The target was a GGDEF domain-containing protein from Oscillospiraceae.

Target sequence (residues cited without a prefix): MKSWLHEKAQNAAPDDTAMVLRTDMGGLKAINDTFGHAEGDYGIRTVSNVVQSITSNDEICVRTGGDEFCLIGIGKYADDEPQRRTERFLKTLEAVGRSPDKPYEITASIGWASAPYSENVVSELLKTADERMYENKLMRKKNRI

Starting antibody Fv (heavy chain H: and light chain L:, each numbered sequentially): VH: QVQLQESGPGLVKPSETLSLTCTVSGFSVKYQEWHWVRQAPGKGLEWLGVISYGELTAYNTPFTSRLTISVDTSKNQFSLKLSSVTAADTAVYYCARTYNSAIDHWGQGTLVTVSS VL: EIVLTQSPDFQSVTPKEKVTITCRASQSVSFSLHWYQQKPDQSPKLLIKHVSTLQSGIPSRFSGSGSGTDFTLTINSLEAEDAATYYCQQRRRAQLTFGQGTKLEIK

The two are predicted to dock like this:
Amino acid sequence: MKSWLHEKAQNAAPDDTAMVLRTDMGGLKAINDTFGHAEGDYGIRTVSNVVQSITSNDEICVRTGGDEFCLIGIGKYADDEPQRRTERFLKTLEAVGRSPDKPYEITASIGWASAPYSENVVSELLKTADERMYENKLMRKKNRI
Amino acid sequence: QVQLQESGPGLVKPSETLSLTCTVSGFSVKYQEWHWVRQAPGKGLEWLGVISYGELTAYNTPFTSRLTISVDTSKNQFSLKLSSVTAADTAVYYCARTYNSAIDHWGQGTLVTVSS
Amino acid sequence: EIVLTQSPDFQSVTPKEKVTITCRASQSVSFSLHWYQQKPDQSPKLLIKHVSTLQSGIPSRFSGSGSGTDFTLTINSLEAEDAATYYCQQRRRAQLTFGQGTKLEIK
């Protein structure tokens, strides 16, 4: 991540946009406790594959924790690009996470942020995206069951 | 282009439930953040609540016991129900969308009067 | 809850003068601070998002500035059509709040 950010900083244009999406898998502890760690690992890989499927060659996808992932892009993005990526992620995860062969659904919490590129903006976007992901996670717990 | 249109009864009796629907065109309701905001006559804007991805809701604290926001993805609509209304709930009600924390689209607003 | 306090509540202004409206947040809202204009019997209209980003179609006499907890909307040369009520809004987290509003009238 740090070396990628250094390379992008050297080549960033004045009108570039930075975009960050953060995700974590929902209910990992419950899946592990009920169905075992092999099923939890399957869930993590499923979320990872979906994040990678929405990541372009000029972007970076990083696993930031056990079940947490981050997509970072710097480039020419339309204003609605972060929302379109979020929609693709959610649609794809819904399709692959609802398997009739599994007694559980694979879900994720998500948050994103974007702003014009500047030095240090990515660290602020990472923080903002994390806070938005965490709020999404809290809303899940509050509305669940 | 994205358009939001409120619909529902303009008159509601005290103690009954105020029910409004927002019809959305240009986006799917499933993947966006949708809000209800109201404005009592001569007063400021008051946020009521939001529904987001996964039908997750958050409500303004005074309304948590009376307010329900829901979505109907088949009709591309989201709805407001506010129970046990009083004259204090008389207001113009707006549906709205946030994008990157800003409200970038507003409905035209619908006046709901609570009166006997 | 993050409370937004606007100042002034009301101002009577001569055309072509500079108008300054302030919005103070009870805690930091980062860049999630936005400004709206509302004319009588109309929906609010987004003027400025993320502190200082002027929206398409909004005259350049409008500008925004500030950071953290203290924010300012400026109208550099007031036009008669700018008579309206102005709101700041934040959504740092799930809760969304508005300032109480600032009404501008033409003298």

All structures and outcomes were computational predictions, and none was measured in an assay.

The first variant carried H:L56Q in CDR-H2, where the leucine had rested against Met139, Arg140 and Asn143 on a target helix. Predicted binding dropped sharply relative to the starting design. No reliable pose emerged, but a polar amide probably suited the methionine and the aliphatic part of the arginine less well than leucine did.

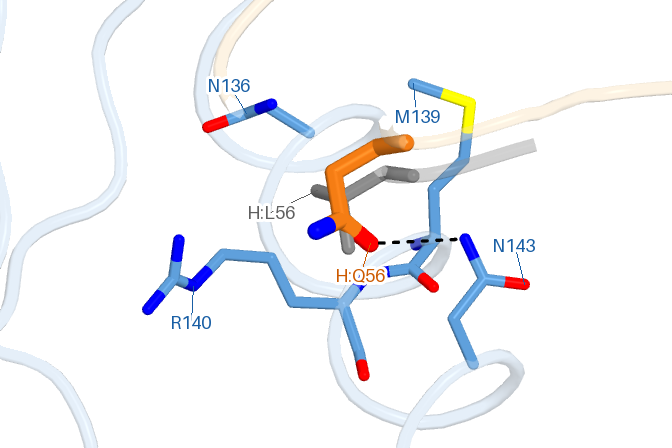
H:L56Q beside Met139, Arg140 and Asn143, with the old side chain in gray, the new one in orange and target residues in blue. Throughout, dashed lines are the polar contacts of just the one model drawn; the text goes by what most predictions agree on, which may be fewer bonds.

In CDR-H1, H:Y31H replaced a tyrosine that lay against Glu87, Leu90 and Lys91 and made a backbone hydrogen bond to Gln83. The computed verdict was reduced binding. The variant could not be placed with confidence; the smaller, more polar ring may have covered this helical surface less effectively.

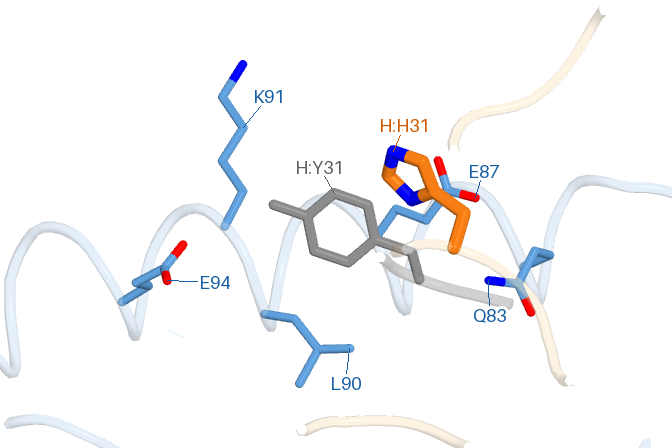
H:Y31H overlaid on the earlier design's pose, near Gln83, Glu87, Leu90 and Lys91.

H:Y99F removed the hydroxyl from a CDR-H3 tyrosine that hydrogen-bonded to the backbone of Asp79 and contacted Asp79, Gln83 and Trp112. Following this substitution, the Fv was predicted to bind more weakly. Its pose was uncertain, although the result suggested that a polar group was useful at this partly polar site.

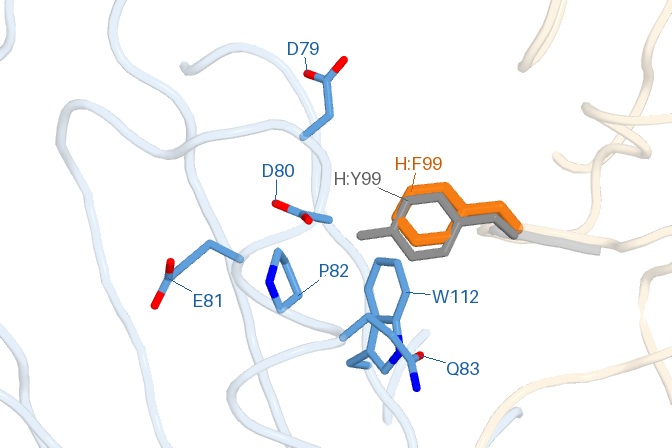
H:Y99F with Asp79, Gln83 and Trp112.

The neighboring H:Asn100 touched Trp112 and hydrogen-bonded to Arg132. When the H:N100M variant was set against the starting design, its modelled binding was far inferior. No dependable complex was obtained, and methionine presumably could not replace the amide as a partner for the arginine.

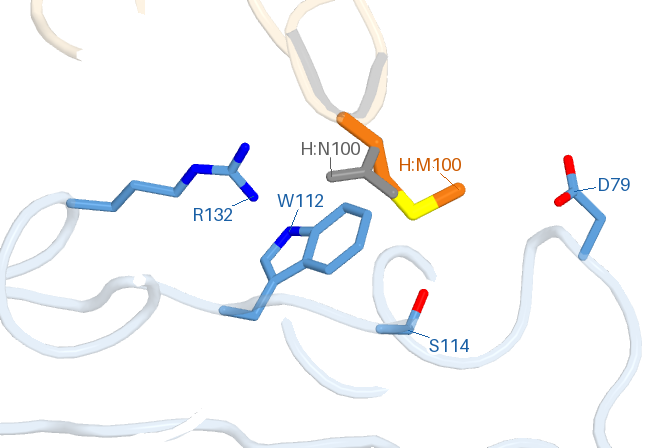
H:N100M overlaid on the earlier design's pose, near Trp112, Ser114 and Arg132.

L:R91G was tried at a CDR-L3 arginine with no stable target contact. Predicted binding rose, and the variant became the best design so far. L:Gly91 only grazed Arg132, while H:Ser101 gained a hydrogen bond to that residue. Removing a bulky, positive side chain may have eased the approach of the target's arginine.

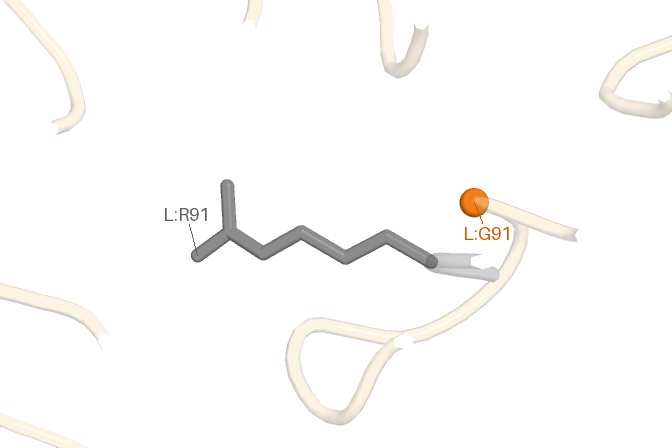
L:R91G, with no target residue close enough to be drawn.

On this new background, H:Y31H again replaced the tyrosine lying against Glu87, Leu90 and Lys91. The verdict was once more a reduction in predicted binding. The pose was unresolved, but the repetition suggested that the preference for tyrosine did not depend on the light-chain substitution.

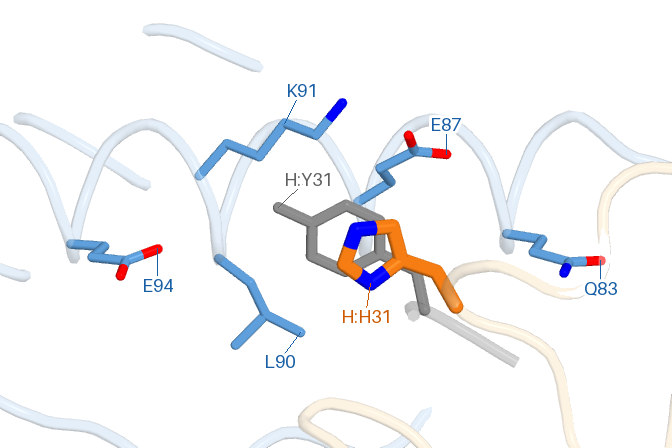
H:Y31H with Glu87, Leu90 and Lys91.

H:Y31Q exchanged the same tyrosine, with the same three partners, for a flexible amide. Afterward, the Fv was expected to bind much more weakly than the best design so far. Although no trustworthy geometry was available, the histidine and glutamine results together pointed to a need for a broad aromatic surface over Leu90 and the aliphatic portions of its charged neighbors.

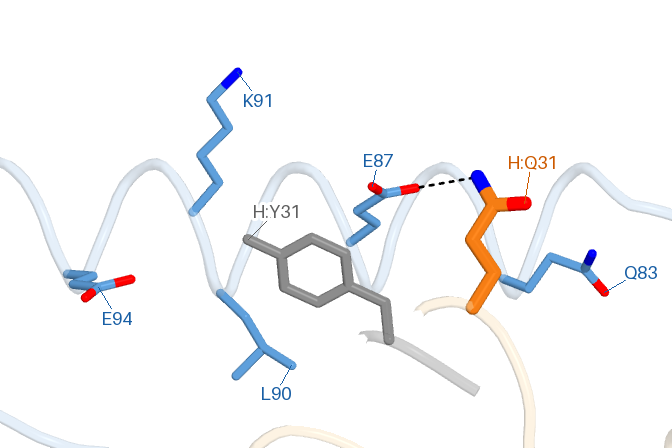
H:Y31Q with Glu87, Leu90 and Lys91.

In CDR-L1, L:F31Y added a hydroxyl to a ring that contacted Glu124, Leu125 and Thr128. Compared with the best design so far, the variant was far inferior in computed binding. Its placement remained uncertain; the hydroxyl may have crowded the site or been buried without a partner.

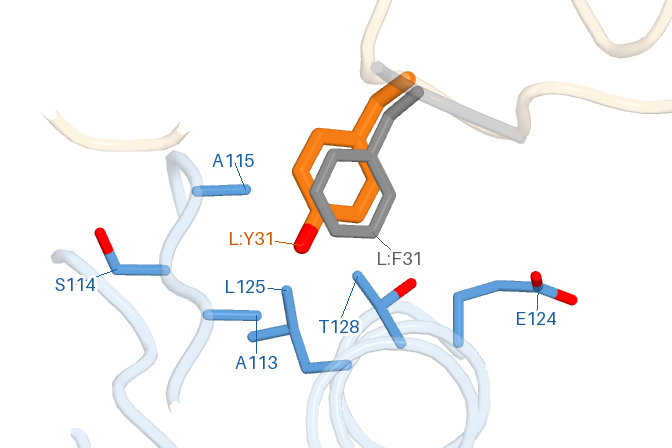
L:F31Y with Glu124, Leu125 and Thr128.

H:S101G removed the side chain of the CDR-H3 serine that hydrogen-bonded to Arg132. Modelled binding rose markedly, and the substitution was retained alongside L:R91G. The glycine made only marginal contact with Arg132, so the contacts did not explain the gain. Extra room or backbone freedom may have been worth more than the hydrogen bond.

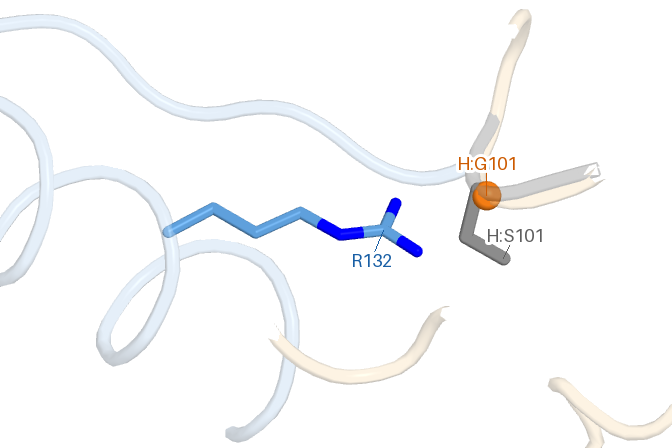
H:S101G beside Arg132.

H:T57N+H:G101E changed both a CDR-H2 threonine that hydrogen-bonded to Asn143 and the new glycine at the edge of Arg132. The predicted verdict was greatly reduced binding. The complex had no well-defined pose, and the two effects could not be separated. Glutamate might have been expected to pair with Arg132, but its bulk, or disruption of the threonine's bond, may have outweighed any attraction.

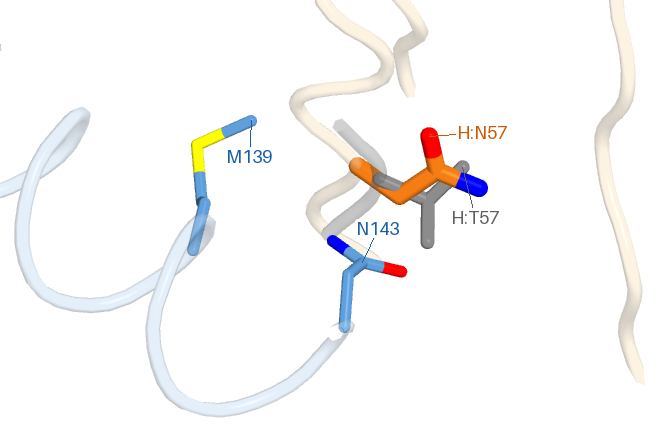
H:T57N overlaid on the earlier design's pose, near Met139 and Asn143.

H:Y53F+L:F31S altered two aromatic residues: H:Tyr53 sat against Thr86, Leu90 and Ile110, and L:Phe31 now met Ala115, Leu125 and Thr128. Following these substitutions, the Fv was predicted to bind far more weakly. H:Phe53 kept Thr86 and Leu90 but lost Ile110, while L:Ser31 made no lasting contact. Diminished nonpolar packing at either site, or both, could have been responsible.

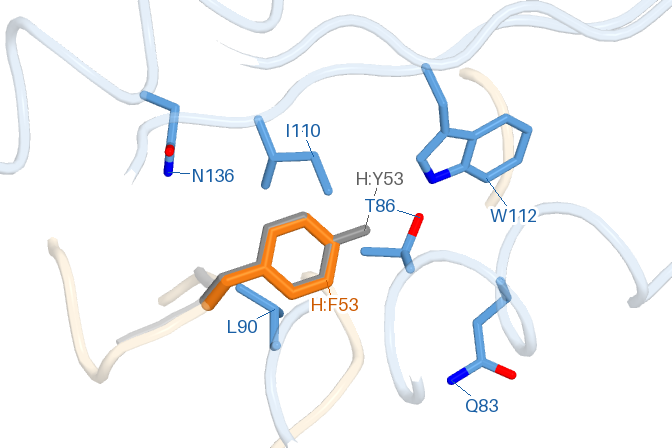
H:Y53F with Thr86, Leu90 and Ile110.

L:A94M lengthened a CDR-L3 residue whose backbone hydrogen-bonded to Glu135. Set against the best design so far, the variant was essentially indistinguishable in predicted binding and was not kept. Methionine preserved the backbone bond and added contacts with Glu135 and Met139, whose benefit was perhaps offset by the cost of ordering a flexible side chain.

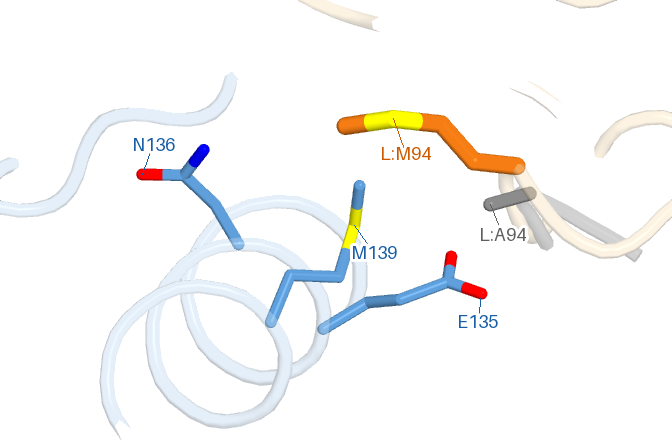
L:A94M with Glu135, Asn136 and Met139.

H:T98V was tried at a CDR-H3 threonine that had no persistent contact with the target. Computed binding rose, and the substitution was carried forward. Valine made no such contact either, leaving the gain unexplained by the interface. A nonpolar residue of similar shape may have supported the loop better from within.

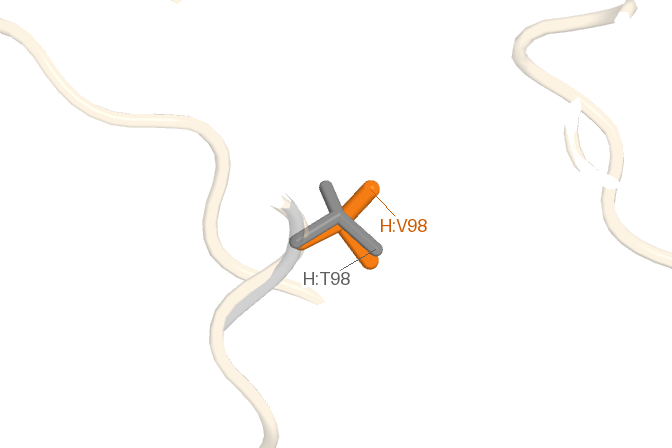
H:T98V, with no target residue close enough to be drawn.

In H:S52L+H:Y99Q, the replaced CDR-H2 serine had no regular target partner, whereas the tyrosine hydrogen-bonded to the backbones of Asp79 and Gln83 and lay against Gln83 and Trp112. The modelled verdict was improved binding, and both substitutions were adopted. H:Leu52 reached Met139, H:Gln99 contacted Asp80 and Trp112 without the former hydrogen bonds, and H:Glu55 gained a salt bridge to Arg140. Leucine plausibly extended the hydrophobic cover of Met139 while glutamine kept its own site polar, but neither could be credited alone.

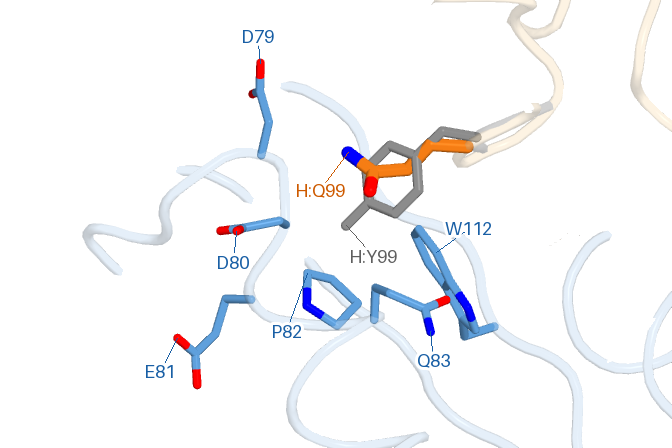
H:Y99Q with Asp79, Asp80, Gln83 and Trp112.

H:K30Q+L:K49R replaced two lysines that formed salt bridges, H:Lys30 in CDR-H1 with Glu94 and the framework residue L:Lys49 with Asp79. The resulting Fv was predicted to bind about as strongly as before, and the pair was not retained. L:Arg49 maintained its bridge, whereas H:Gln30 lost stable contact. The Glu94 bridge may have been dispensable, or the arginine may have compensated for its loss.

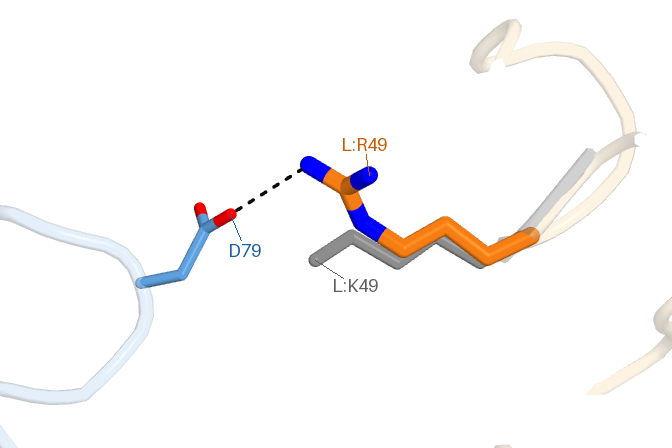
L:K49R beside Asp79.

The best design overall carried H:S52L+H:T98V+H:Y99Q+H:S101G+L:R91G. Its interface was modelled with confidence, and its predicted binding was far better than that of the starting Fv.

Final sequence: VH: QVQLQESGPGLVKPSETLSLTCTVSGFSVKYQEWHWVRQAPGKGLEWLGVILYGELTAYNTPFTSRLTISVDTSKNQFSLKLSSVTAADTAVYYCARVQNGAIDHWGQGTLVTVSS VL: EIVLTQSPDFQSVTPKEKVTITCRASQSVSFSLHWYQQKPDQSPKLLIKHVSTLQSGIPSRFSGSGSGTDFTLTINSLEAEDAATYYCQQGRRAQLTFGQGTKLEIK

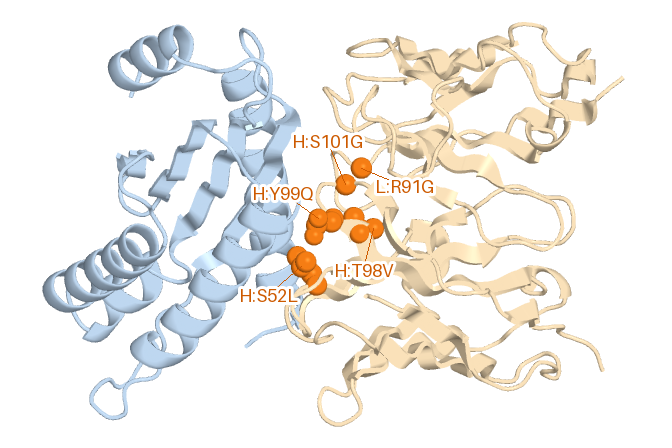
The final complex, with the target in pale blue, the binder in pale orange and side chains that differ from the start as orange spheres.

Taken together, the predictions favored a binder that covered the target's helical surfaces with aromatic and aliphatic side chains: H:Tyr31 and probably H:Tyr53 around Leu90, H:Leu56 and possibly H:Leu52 at Met139, and L:Phe31 near Glu124. Around Arg132 they favored the hydrogen-bonding amide of H:Asn100 and the minimal bulk of H:Gly101 and L:Gly91. In the rest of CDR-H3, nonpolar H:Val98 was preferred, and a side chain with a polar group, as in H:Gln99, appeared suitable beside Trp112. Positive charges met the acidic residues, L:Lys49 at Asp79, H:Lys30 at Glu94, and L:Arg92 and L:Arg93 at Glu131, although none was shown to be essential. The predictions argued against more polar replacements for H:Tyr31, H:Leu56 and L:Phe31, against a nonpolar replacement for H:Asn100, and, more tentatively, against added bulk near Arg132.